Engineer: What is the starting design, and how does it sit?

Analyst: It is a 63-residue helical minibinder against a ubiquinol-cytochrome c chaperone domain-containing protein from Alphaproteobacteria. Every structure and outcome here is a computed prediction, with nothing measured.

Target: MFFNLKNNKIKNSSYLIYKKIVLRSRNKVFYTYLKVPDTIDGRFDLIVLHFFFIHSVLFKKEVSKNSIYNYLLDIMYKDFDSNLREIGVGDLSVGKKIYQMSEAVAGRVNAYNKSKDKKELLYKTISRNIYGSKKNIDKKTKQIMVDYFLINLKNIKSKNLGDIKENSDIFFDLEKFVNIYKK

Starting binder: MDERAYIVLVALERLLRSLSERDARRAIRIVRRFLRRNPGSPELKRFLREARRKVRRLRRRRR

Backbone model:
Amino acid sequence: MFFNLKNNKIKNSSYLIYKKIVLRSRNKVFYTYLKVPDTIDGRFDLIVLHFFFIHSVLFKKEVSKNSIYNYLLDIMYKDFDSNLREIGVGDLSVGKKIYQMSEAVAGRVNAYNKSKDKKELLYKTISRNIYGSKKNIDKKTKQIMVDYFLINLKNIKSKNLGDIKENSDIFFDLEKFVNIYKK
Amino acid sequence: MDERAYIVLVALERLLRSLSERDARRAIRIVRRFLRRNPGSPELKRFLREARRKVRRLRRRRR
């Protein structure tokens, strides 16, 4: 009825945002054109990258248990738990692995936040966080990922995350972005 | 509360019910370090109270 309607909207928005993070992070463009390693680690790094854009606008504004930001983190950790169990991580180890993943999320978010305003520092952060500082990934590819980061960081500021619908976009149009950087 | 403490705390709060005594003690140490950087945080203090209660409960089950 009327009670819990506001809470249900916040939880639904958080769930839709997470679905969009996962859907975007699984786009083959990242693993082919942008040469992100197609591994569990690479997929994790892309989830954390897109989570950071949400973090950049919501953390400053919402730090409560009944917030989109809090539910989004909880949903992400539930998904990590499910994925670990599905690939056979031992029941006794799942909790410790989730805690370790939370530290990894925190560290990556902090690094993006500290480097977002200086392109040279951001390049190093992207190279480390997504590409493992591997030299076999060309500088142009890493620079395109830096540009992807910056355009999405700007784009997220205009989004009404509290009123997300199934068909809403929250990340910059990937096809449009790639067309800017045709070979 | 700073972003690092918040992100980790949400994970620890989710895990608390399923943590072993050893892992609950580890979580207590972690949150105590965050509390030094975030003195007065009610969220960190609340977690400490709940985690310490869980450790006492787990000790009572072992003989």

The binder's first helix lies against target helices. Binder E3 hydrogen-bonds to target H55 and N113, while Y6, I7 and V10 gather around target L73. Further along, binder A11 meets target Y77, R14 forms a salt bridge with target D74, and V8, L12, L15 and I30 rest against target Y99.

Engineer: Would changing the binder's V to F at position 10 and R to W at position 14 make binding worse or better?

Analyst: Far worse, by prediction, with no reliable pose. Binder V10 fits against target L73 and Y77. Two large rings may crowd this surface, and tryptophan cannot keep the D74 salt bridge.

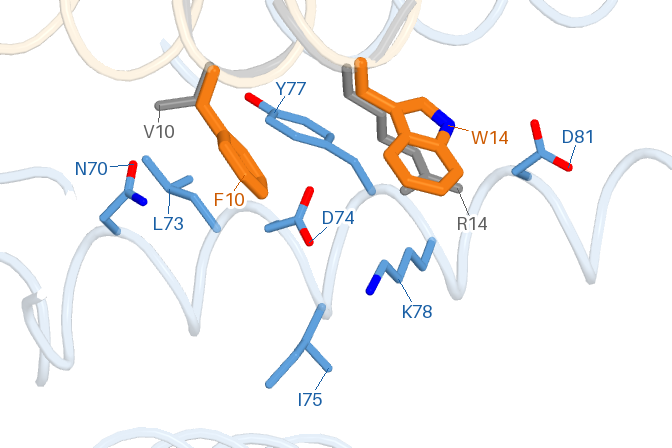
V to F at position 10 and R to W at position 14, overlaid on the parent's pose near target L73, D74 and Y77, with old side chains gray, new ones orange and target residues blue. Here and below, any dashes link polar atoms that lie close in one sampled model; the description keeps to bonds found in a majority of the models.

Engineer: Do D to E at position 2 and R to L at position 14 reduce affinity?

Analyst: Yes, predicted affinity drops sharply, and the pose becomes uncertain. Binder D2 only grazes target F59, so I suspect leucine, which offers target D74 no polar partner.

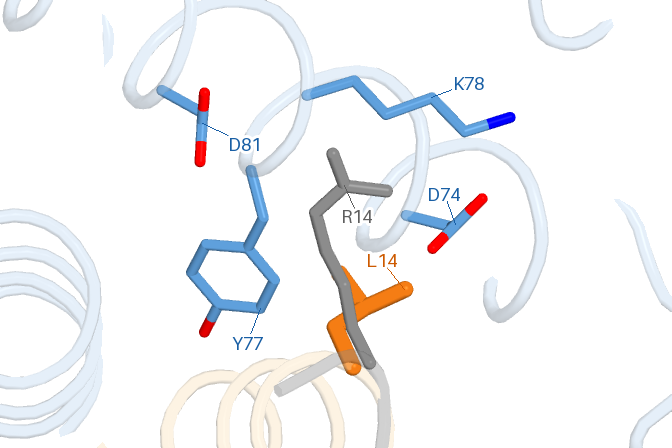
R to L at position 14, overlaid on the parent's pose near target D74 and Y77.

Engineer: Do A to G at position 11 and E to T at position 43 reduce binding?

Analyst: Yes, they reduce modelled binding. Glycine nearly loses alanine's contact with target Y77 and may loosen the helix. Neither residue at binder position 43 holds a steady contact.

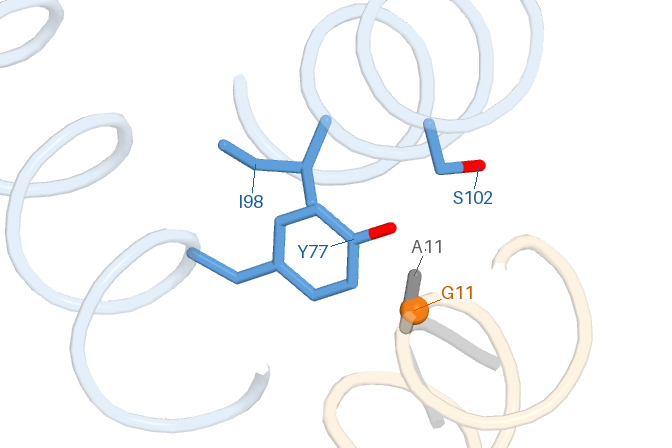
A to G at position 11, near target Y77.

Engineer: Would A to P at position 11 with R to S at position 26 outcompete the parent?

Analyst: No, it is predicted to lose heavily, without a dependable pose. Binder R26 has no lasting contact to lose, whereas proline probably distorts the helix where it meets target Y77.

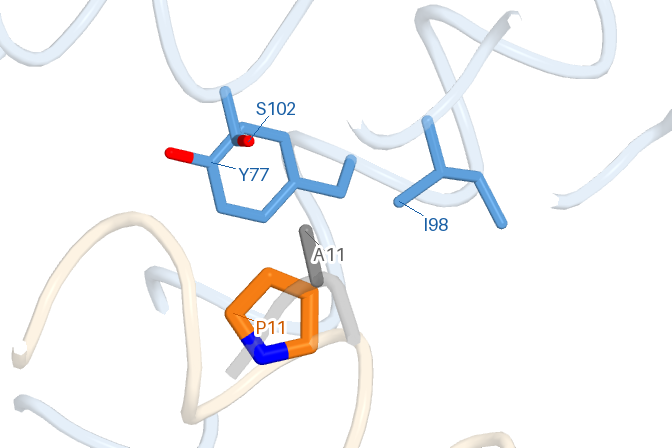
A to P at position 11, near target Y77 and I98.

Engineer: Do E to Y at position 3 and I to F at position 7 impair binding?

Analyst: Yes, severely in the prediction, which finds no convincing placement. Binder I7 nestles among target L73, V105, A106 and V109, where a ring may not fit. Tyrosine could also disrupt E3's hydrogen bonds.

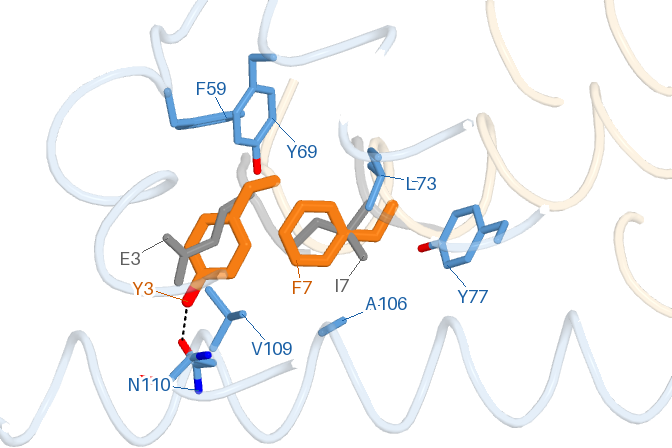
E to Y at position 3 and I to F at position 7, near target F59, L73 and V109.

Engineer: How is binding affected by L to P at position 15 and I to M at position 30?

Analyst: Very negatively, as computed. Binder M30 keeps target Y99 and adds K96, but P15 gives up leucine's contacts with target G95, I98 and Y99, and probably disturbs the helix.

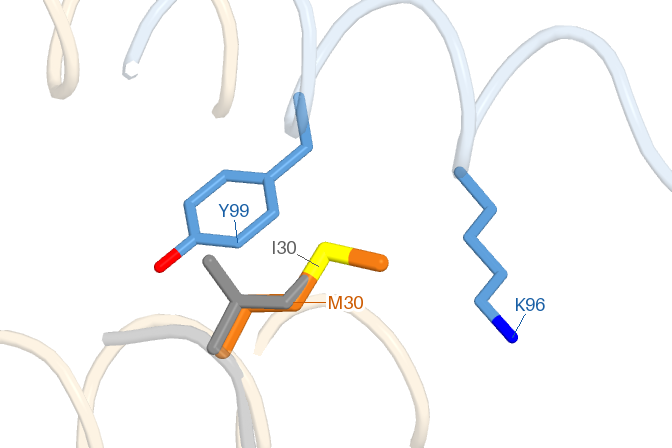
I to M at position 30, near target K96 and Y99, with the parent overlaid on the new pose.

Engineer: Would V to I at position 8 and R to Y at position 14 make binding worse or better?

Analyst: Worse, by prediction. Binder I8 adds target S102 and A106, while Y14 trades the D74 salt bridge for a hydrogen bond to target D81. Binder R17 picks up D74, but E13 loses target K65. These mixed contacts leave the cause unclear.

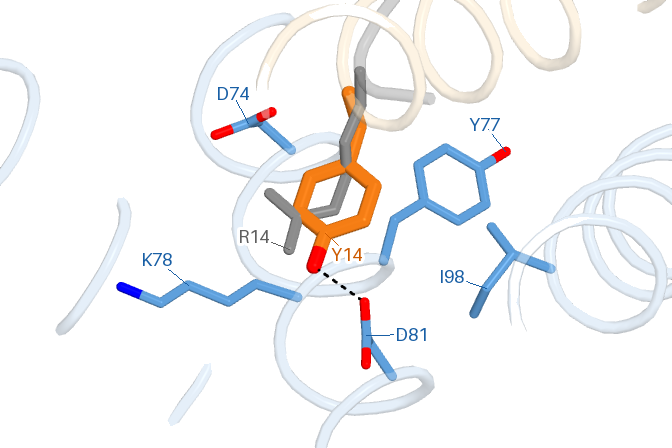
R to Y at position 14, near target D74, Y77 and D81.

Engineer: Do E to L at position 3 and L to V at position 12 reduce affinity?

Analyst: Yes, predicted affinity falls steeply. Binder L3 still touches target H55 and F59 but cannot make glutamate's hydrogen bonds, and the shorter V12 no longer reaches target Y99. Either loss could matter.

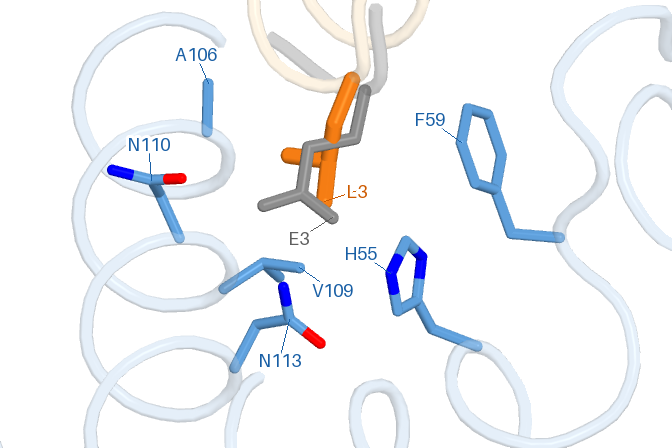
E to L at position 3, near target H55, F59 and N113.

Engineer: Do D to F at position 2 and E to M at position 3 reduce binding?

Analyst: Yes, modelled binding is much weaker. Binder F2 gains packing against target F59 and K61, but M3 loses the hydrogen bonds to H55 and N113. Extra nonpolar contact seems a poor substitute.

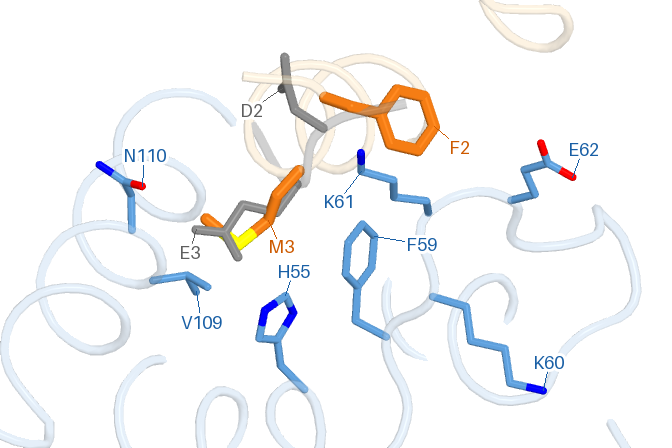
D to F at position 2 and E to M at position 3, near target H55, F59 and K61.

Engineer: Would I to K at position 7 with E to N at position 13 outcompete the parent?

Analyst: No, it is expected to fall far behind, with no settled pose. Lysine would bring a charge into I7's hydrophobic pocket, and asparagine cannot keep the salt bridge to target K65.

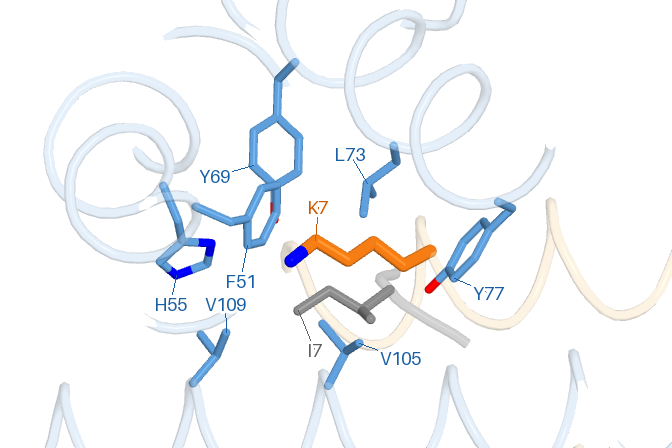
I to K at position 7, overlaid on the parent's pose near target L73, V105 and V109.

Engineer: Do R to Y at position 14 and L to A at position 15 impair binding?

Analyst: No, they improve predicted binding, and this becomes the parent. Binder Y14 keeps target Y77 and K78, hydrogen-bonds to D81 and reaches I98. A15 retains only target G95, while binder L19 and D23 gain G95 and K96. Y14 does not reach I98 when leucine is its neighbour, so alanine may make room, though neither change is tested alone.

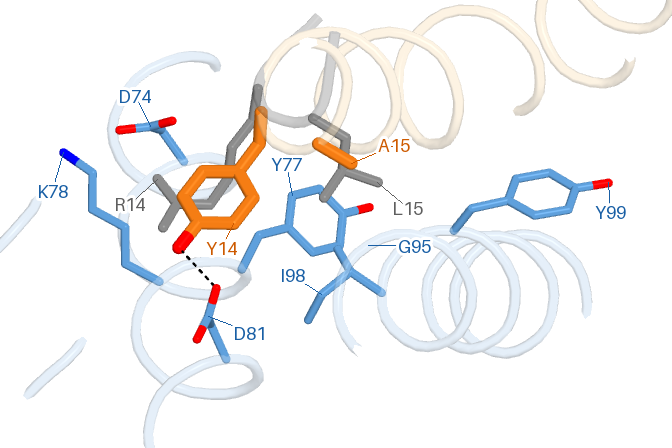
R to Y at position 14 and L to A at position 15, near target D81, G95 and I98.

Engineer: How is binding affected by A to Y at position 11 and Y to H at position 14?

Analyst: Very negatively, in the prediction. Binder H14 hydrogen-bonds to target D74 but gives up Y77, D81 and I98. Y11 touches more of the target, yet may wedge the helix away, since binder Y6 loses target L73 and V10 loses Y77.

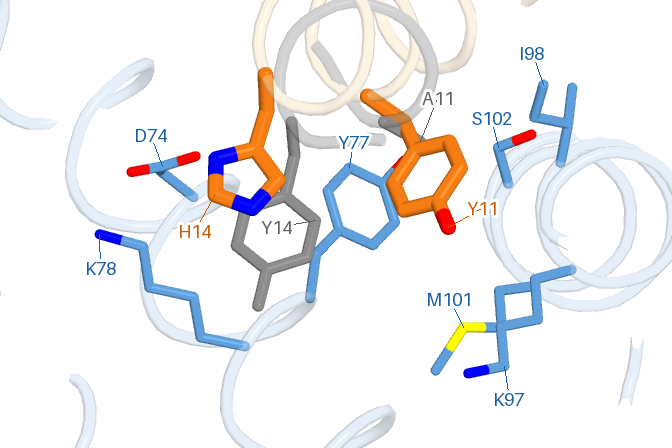
A to Y at position 11 and Y to H at position 14, near target D74, Y77 and I98.

Engineer: Would I to V at position 30 and E to R at position 43 make binding worse or better?

Analyst: Better, by prediction, so both carry into the new parent. Binder V30 keeps target Y99. Where E43 only brushes target K65, R43 lies against it and hydrogen-bonds to N70. That bond may offset the neighbouring positive charges and binder E13's lost salt bridge, but V30 could also contribute.

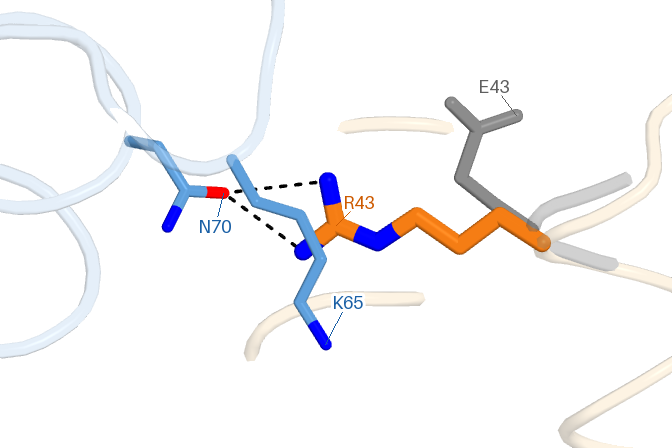
E to R at position 43, near target K65 and N70.

Engineer: Do E to D at position 3 and V to I at position 8 reduce affinity?

Analyst: No, predicted affinity seems steady, and the parent stays. Binder D3 keeps its hydrogen bond to target H55 but misses N113, I8 adds A106, and binder R4 loses its salt bridge to E103. Gains and losses may cancel.

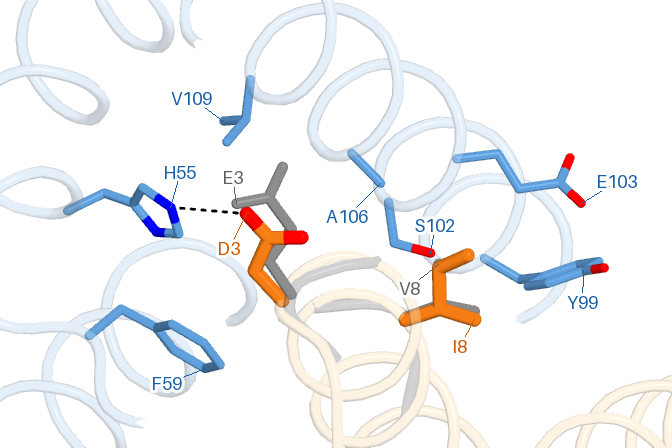
E to D at position 3 and V to I at position 8, near target H55, E103 and A106.

Engineer: Do E to D at position 3 and S to I at position 20 reduce binding?

Analyst: Yes, modelled binding falls greatly. Binder D3 keeps both hydrogen bonds, and position 20 has no steady contact before or after, so these contacts don't explain it. Isoleucine might reshape the loop, as neighbouring L19 loses target G95.

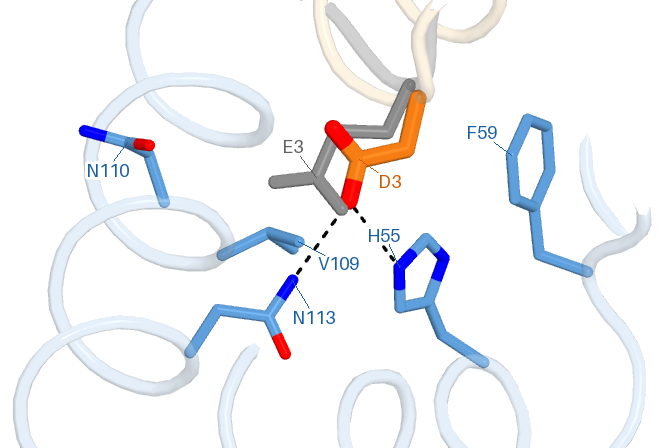
E to D at position 3, near target H55 and N113.

Engineer: Would L to R at position 19 with R to D at position 37 outcompete the parent?

Analyst: Plausibly not; the predictions look evenly matched. Binder R19 loses leucine's contact with target G95, and position 37 stays off the interface. Binder R17 and R26 gain target D74 and K96, perhaps compensating.

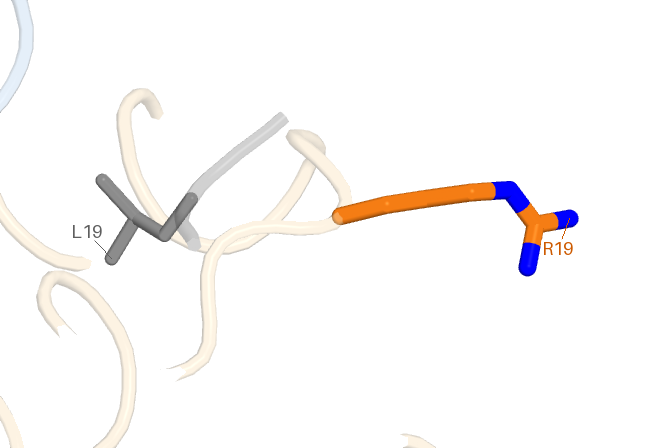
L to R at position 19, with the parent overlaid on the new pose and no target residue close enough to draw.

Engineer: Do V to I at position 8 and L to R at position 19 impair binding?

Analyst: No, predicted binding is left intact, and the parent is kept. Binder I8 adds target S102 and A106, while R19 again lets go of G95. Both positions appear to allow some variation.

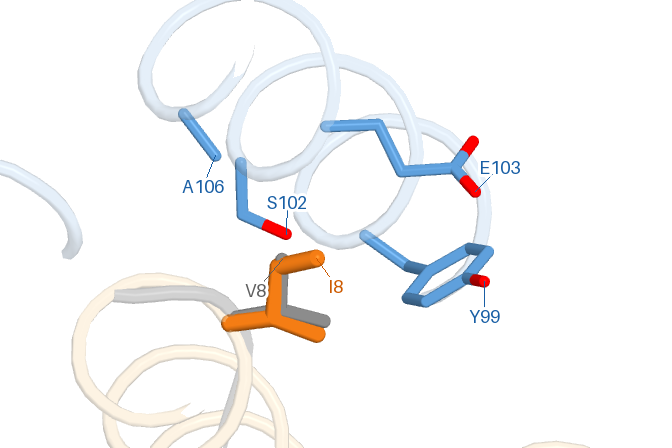
V to I at position 8, near target Y99, S102, E103 and A106.

Engineer: Which design comes out best overall?

Analyst: The one carrying Y14, A15, V30 and R43. Its predicted interface is confident, and its computed binding is far better than the start's.

Final binder: MDERAYIVLVALEYALRSLSERDARRAIRVVRRFLRRNPGSPRLKRFLREARRKVRRLRRRRR

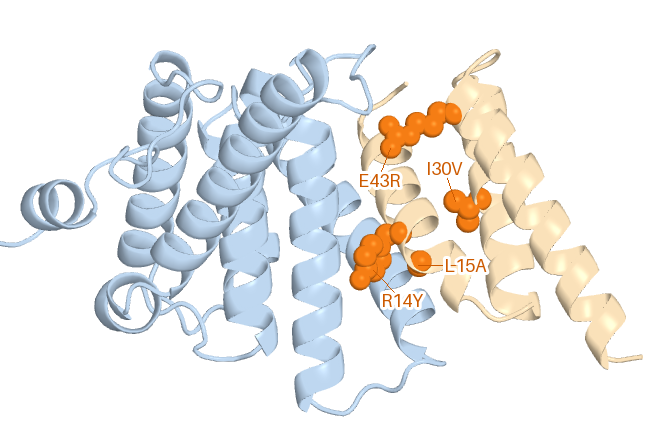
The final complex, with the target pale blue, the binder pale orange and side chains that differ from the start as orange spheres.

Engineer: What does this target want from a binder?

Analyst: The predictions favor an unbroken first helix with compact nonpolar residues at binder positions 7, 10 and 11, against target L73, Y77 and V109. They favor an acidic residue at 3 for target H55 and N113, with Y6 retained near F59 and N70, and V8 and L12 against Y99. Tyrosine at 14 paired with alanine at 15 suits target D81 and I98, and arginine at 43, alongside valine at 30, offers a hydrogen bond to N70.

Since changes come in pairs, individual blame is an inference. Still, the predictions disfavor proline in the first helix, glycine at 11, large rings at 7, 10 or 11, charge at 7, nonpolar replacements at 3 and isoleucine at 20. Added contact seems to help little when it displaces a close fit or a hydrogen bond.